Interviewer: What surface of the target does this nanobody cover?

Designer: A largely helical patch, with adjoining loops and a strand, on the CRAL-TRIO domain of mouse SEC14-like protein 4. All structures and binding effects here are inferred by computation, not observed.

Interviewer: The target sequence is: APEVIQLYDSGGLSGYDYEGCPVWFDIIGTMDPKGLFMSASKQDMIRKRIKVCEMLLHECELQSQKLGRKIERMVMVFDMEGLSLRHLWKPAVEVYQQFFAILEANYPETVKNLIIIRAPKLFPVAFNLVKSFMGEETQKKIVILGGNWKQELVKFVSPDQLPVEFGGTMTDPD

The starting nanobody, numbered sequentially rather than by an antibody scheme, is: EVQLVESGGGVVQPGGSLRLSCAASGFTFSDYFMYWYRQAAGIERELIASIDPGGDTEYVDSVKGRFTISRDNSENTMYLQMNSLRAEDTGLYYCTAGRVTYEGGKPYLEFYWGQGTLVTVSS

In silico complex, binder last:
Amino acid sequence: APEVIQLYDSGGLSGYDYEGCPVWFDIIGTMDPKGLFMSASKQDMIRKRIKVCEMLLHECELQSQKLGRKIERMVMVFDMEGLSLRHLWKPAVEVYQQFFAILEANYPETVKNLIIIRAPKLFPVAFNLVKSFMGEETQKKIVILGGNWKQELVKFVSPDQLPVEFGGTMTDPD
Amino acid sequence: EVQLVESGGGVVQPGGSLRLSCAASGFTFSDYFMYWYRQAAGIERELIASIDPGGDTEYVDSVKGRFTISRDNSENTMYLQMNSLRAEDTGLYYCTAGRVTYEGGKPYLEFYWGQGTLVTVSS
């Protein structure tokens, strides 16, 4: 995973989109579900995901102050490279199911775009396992990018806010 | 024996339309997700559309609004209606089928590919 993205489980804050909304990357290939369950409970993992949501909402508040206008939503990019059957282990799926249920119940309308990149053949089936836990409005925000995803992703997020690994110009921090 | 047989590919001018079909056999069609993938020369196969057993659809952004995936579970057939075709839509289009099942919490993937049907968009 790029050093400029601080990983919290499988993801981190990358930067901001063209309107100033926080951009979160979730890099699925770095996650080892069974390894994580050896050191943390399901409830611990859900608590960590909620903490990320609270951090991103706080980032929205900071952006609102900086820009002088309301920033209330975030962009989520899910990099599905490396998605395999290990990620579909039932307890791991249940964590994501419960997380989306909590997100929809407690943080409505916080998603601006939910962008899927590098979706392998397993993705549509995997997505179906969590899809019904997303609200209808959140589902409308889903954008699945095809083979030219680097060129398409920069239409959502400026290259200077994306790591070079994802088609941007952002380099390792000092 | 699982078989997925695509048809309906051909040569068409930009702005034109084509309708692809996929006849499926050898599995309980109504239990499976169905997909269209495409492969342009020198590029990896990419998902373009999917439809779940209940008829809910998903599209990659580049085809949304122009392509429509559908299925007829009584005929074991999936379709792709392609409108407003562009040169970049040229490629080999594959019908696929998939599902994940569980045994004691462990997932198992079934995923099948057709042979592909060629779509050429040229002026």

Each variant is compared with the parent, the best design so far. Take F to Y at position 33, E to F at 58 and F to K at 111.

Designer: In CDR1, F33 touches target V125 and N128. In CDR2, E58 meets target F127 and pairs with K131, while F111 in CDR3 rests on target K121. The calculation strongly disfavors the combination. No reliable pose emerges, and no single swap can be blamed.

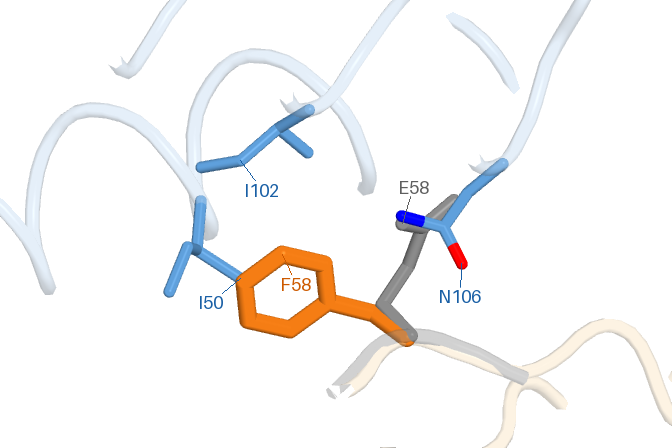
E to F at position 58 with target I50, I102 and N106; the old side chain is gray, the new orange and the target blue. Dashes in these pictures mark polar contacts in a single prediction; some don't hold up in repeat predictions, and the text doesn't count them.

Interviewer: What about R to L at position 99?

Designer: This CDR3 arginine only grazes target V125, yet the swap is predicted to be highly deleterious. The pose becomes uncertain, which so slight a contact doesn't explain.

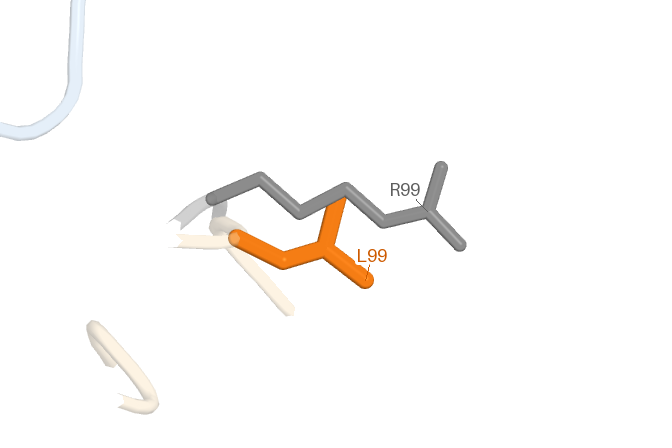
R to L at position 99.

Interviewer: And D to Y at position 52?

Designer: D52, in CDR2, brushes target N128. Tyrosine is heavily disfavored, with no dependable pose. Perhaps the ring lacks room.

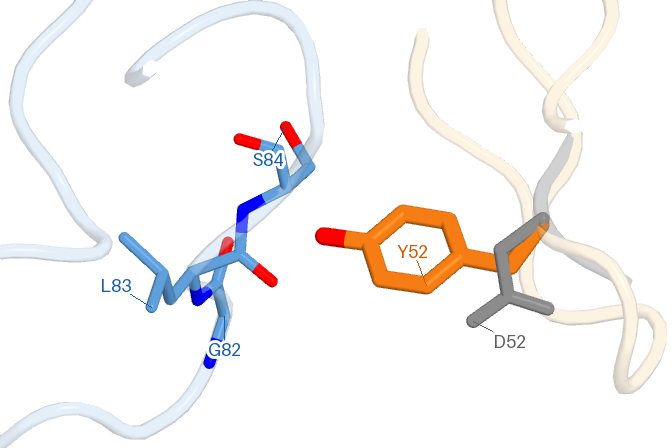
D to Y at position 52, with target G82, L83 and S84.

Interviewer: How does S to A at position 50 fare?

Designer: This CDR2 serine scarcely reaches target P124. The prediction is probably deleterious. Alanine keeps the same marginal contact, so the cause is unclear.

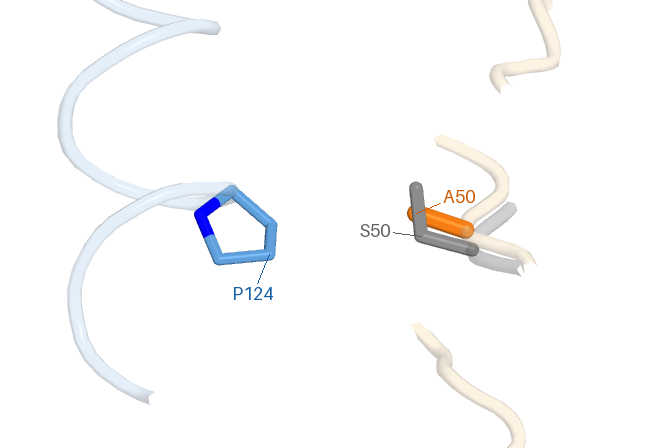
S to A at position 50, with target P124.

Interviewer: Suppose we combine F to D at position 33, Y to W at 102 and P to E at 107.

Designer: F33 covers target V125 and N128. In CDR3, Y102 hydrogen-bonds to the target's L88 backbone and touches K90, and P107 lies against target L85, L88 and W89. The calculation disfavors this variant and cannot place it confidently. Charges facing hydrophobic surface may be costly.

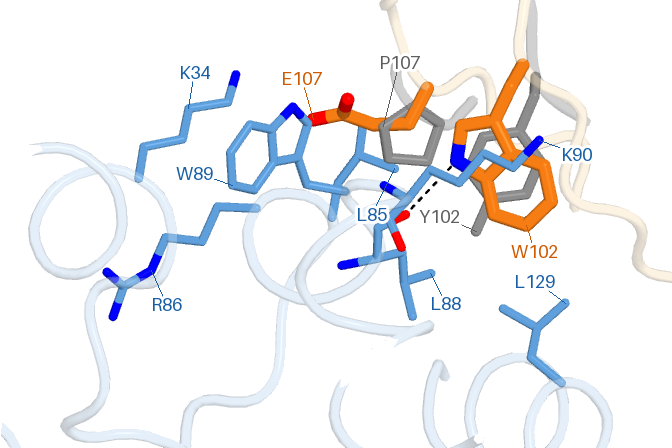
P to E at position 107 and Y to W at 102, with target L85, L88, W89 and K90.

Interviewer: What about F to D at position 111?

Designer: The ring rests on target K121. Aspartate is strongly favored by the calculation, and this variant becomes the parent. It keeps the contact and adds a salt bridge to that lysine, the likely source of the gain. Binder Y35 also gains packing and a hydrogen bond with target K121, the latter to its backbone, and binder D56 pairs with target K131.

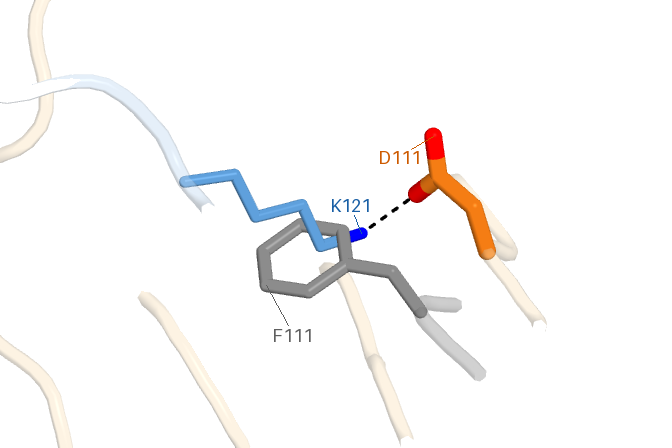
F to D at position 111, with target K121.

Interviewer: And E to T at position 58?

Designer: E58 contacts target F127 and bridges to K131. The swap is predicted to be neutral, so the parent stays. Threonine merely skims target P124 and I144, and binder L109 loses target L122. The bridge seems dispensable, perhaps because binder D56 also supplies one.

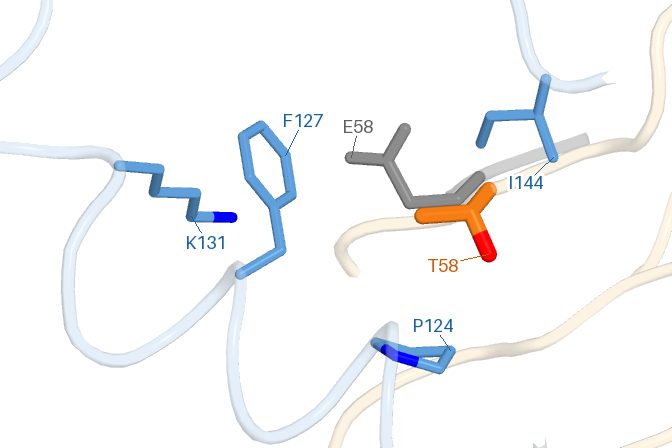
E to T at position 58, with target P124, F127, K131 and I144.

Interviewer: What does D to E at position 111 do?

Designer: D111 pairs with target K121. Glutamate is probably disfavored, although the salt bridge survives and binder W113 now touches that lysine. The shorter acid may fit better, but the contacts don't show why.

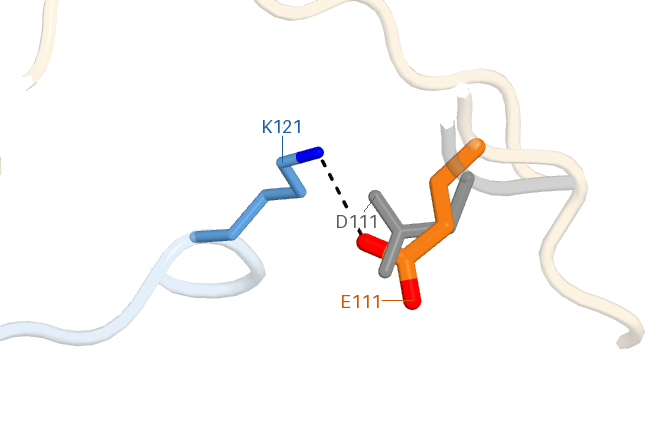
D to E at position 111, with target K121.

Interviewer: And V to F at position 100?

Designer: This CDR3 valine nestles against target L88 and V125. Phenylalanine is predicted to be severely deleterious. No trustworthy pose remains, suggesting the space is too tight for a ring.

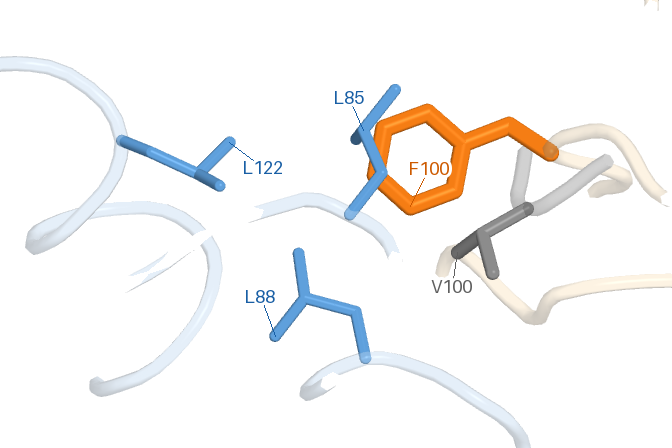
V to F at position 100, with target L85, L88 and L122.

Interviewer: Consider F to M at position 33, G to L at 105 and L to M at 109.

Designer: F33 now touches target P124, V125 and N128. In CDR3, G105 shares a backbone hydrogen bond with target K90, and L109 meets target L85 and L122. The calculation disfavors the set. Those contacts persist, and L105 adds packing on target W89, K90 and P91. However, binder Y35 and T96 lose hydrogen bonds to target K121, which may outweigh that.

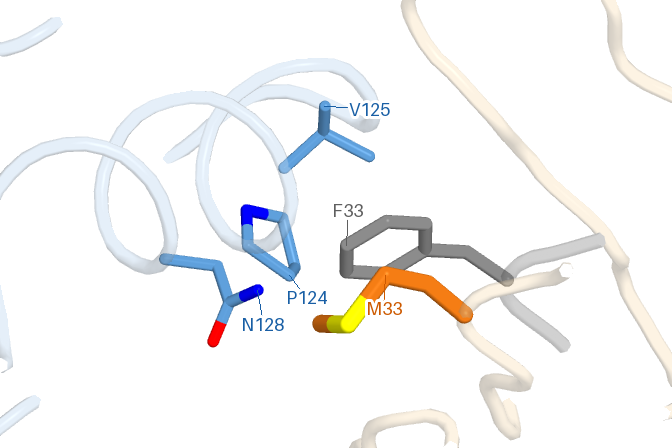
F to M at position 33, with target P124, V125 and N128.

Interviewer: What of Y to D at position 35, T to Q at 96 and D to E at 111?

Designer: All three parent residues hold target K121, and Y35, in CDR1, also touches target P124. Together the swaps are strongly disfavored, leaving the pose unresolved. Disruption around the lysine is a plausible cause.

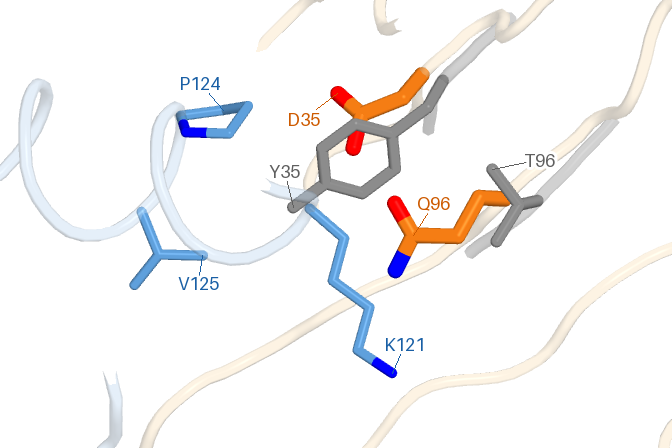
Y to D at position 35 and T to Q at 96, with target K121, P124 and V125.

Interviewer: And L to E at position 109?

Designer: The leucine lies against target L85 and L122. Glutamate is predicted to be beneficial and is carried forward. It keeps both contacts, while binder T96 loses its hydrogen bond to target K121. No new salt bridge appears, so the contacts leave the gain unexplained.

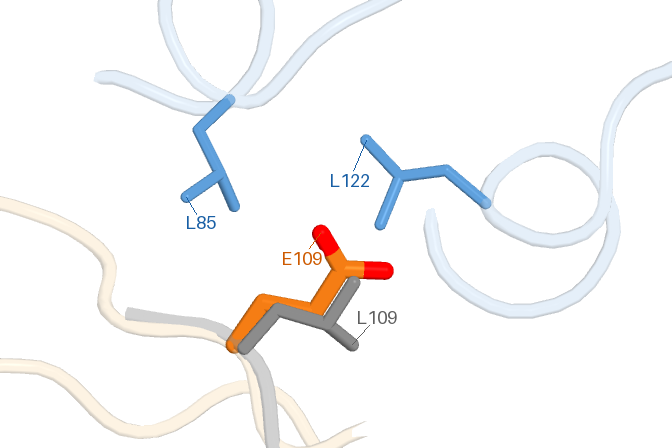
L to E at position 109, with target L85 and L122.

Interviewer: How about G to L at position 98, E to L at 109 and D to K at 111?

Designer: In CDR3, G98 grazes target K121, E109 touches target L85 and L122, and D111 bridges to target K121. The prediction is highly deleterious, with no credible pose. Lysine facing lysine may repel, though the other swaps could contribute.

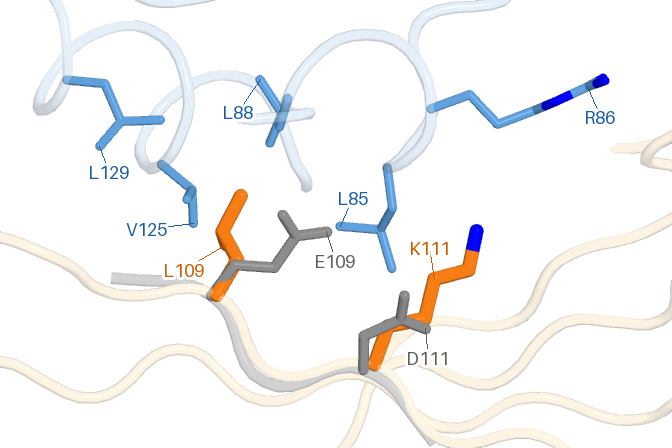
E to L at position 109 and D to K at 111, with target L85, R86, L88, V125 and L129.

Interviewer: Take F to Y at position 33, E to L at 58 and G to D at 105.

Designer: F33 covers target P124, V125 and N128, E58 meets target F127 and K131, and G105 bonds to the target's K90 backbone. The calculation favors this variant, making it the parent. Y33 adds a hydrogen bond to target N128. L58 trades the salt bridge for target F123, P124, F127 and I144, a hydrophobic patch that should suit leucine. D105 keeps the backbone bond and leans on target K90 and P91, and binder T96 regains its bond to target K121. Any of the swaps could be responsible.

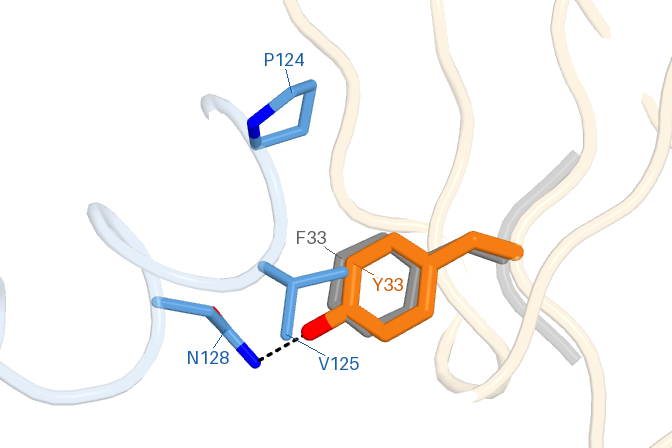
F to Y at position 33, with target P124, V125 and N128.

Interviewer: What about D to E at position 56?

Designer: This CDR2 aspartate pairs with target K131. Lengthening it is predicted to be neutral, and the parent stands. Contacts shift elsewhere, but the bridge persists, so either acid apparently reaches.

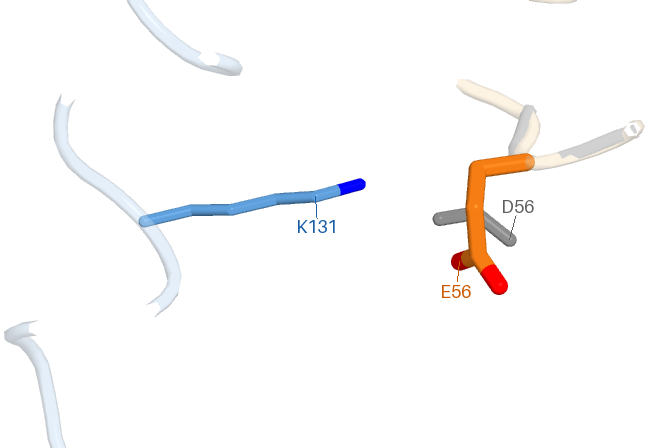
D to E at position 56, with target K131.

Interviewer: And G to Y at position 104?

Designer: G104, in CDR3, hardly contacts target K90. The calculation has no clear preference, so glycine stays. Tyrosine makes just as little contact, suggesting a peripheral position.

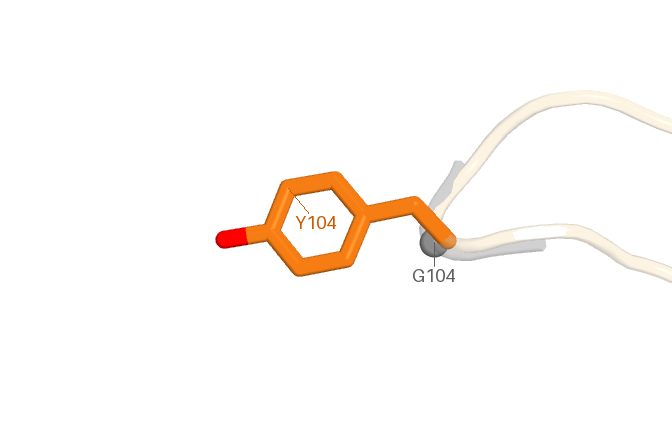
G to Y at position 104.

Interviewer: What happens with L to F at position 58, E to L at 109 and D to K at 111?

Designer: L58 sits on the patch around target F127, E109 touches target L85, and D111 pairs with target K121. This combination is heavily disfavored and cannot be placed reliably. Every variant with lysine at binder position 111 fares badly, consistent with repulsion, though none isolates it.

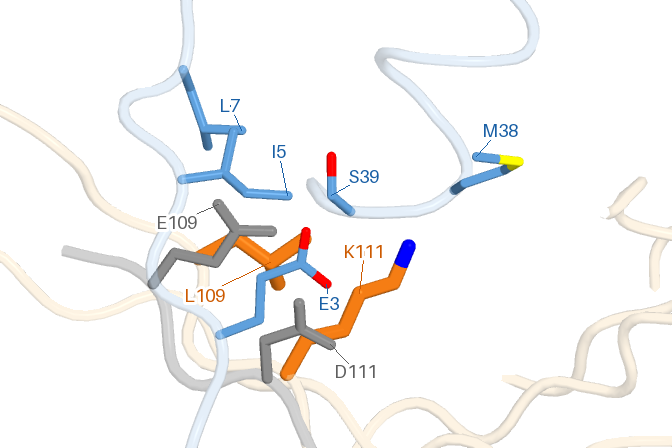
E to L at position 109 and D to K at 111, with target E3, I5, L7, M38 and S39.

Interviewer: Which design ranks best overall?

Designer: The one carrying Y33, L58, D105, E109 and D111. The calculation strongly favors it over the start, and its predicted interface is confident.

Its sequence is: EVQLVESGGGVVQPGGSLRLSCAASGFTFSDYYMYWYRQAAGIERELIASIDPGGDTLYVDSVKGRFTISRDNSENTMYLQMNSLRAEDTGLYYCTAGRVTYEGDKPYEEDYWGQGTLVTVSS

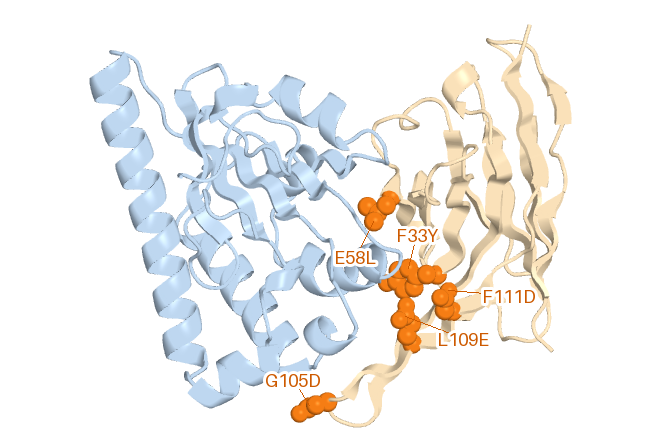
The whole complex, with the target pale blue, the binder pale orange and side chains that differ from the start as orange spheres.

Interviewer: So what does this target want from a binder?

Designer: Most clearly, the predictions favor an acid at binder position 111, probably aspartate, facing target K121, with binder Y35, Y37 and T96 hydrogen-bonding around that lysine. They also prefer glutamate to leucine at 109, and accept either acid at 56 opposite target K131.

On the hydrophobic surface, the favored design keeps compact V100 and P107 against target L88, with binder Y102 bonding to its backbone. Binder Y33, L58 and D105 are favored as a group.

The predictions argue against large rings at binder positions 52 and 100 and leucine at 99. Less directly, they warn against lysine at 111 and acids at 33, 35 and 107, which appear only in combined swaps.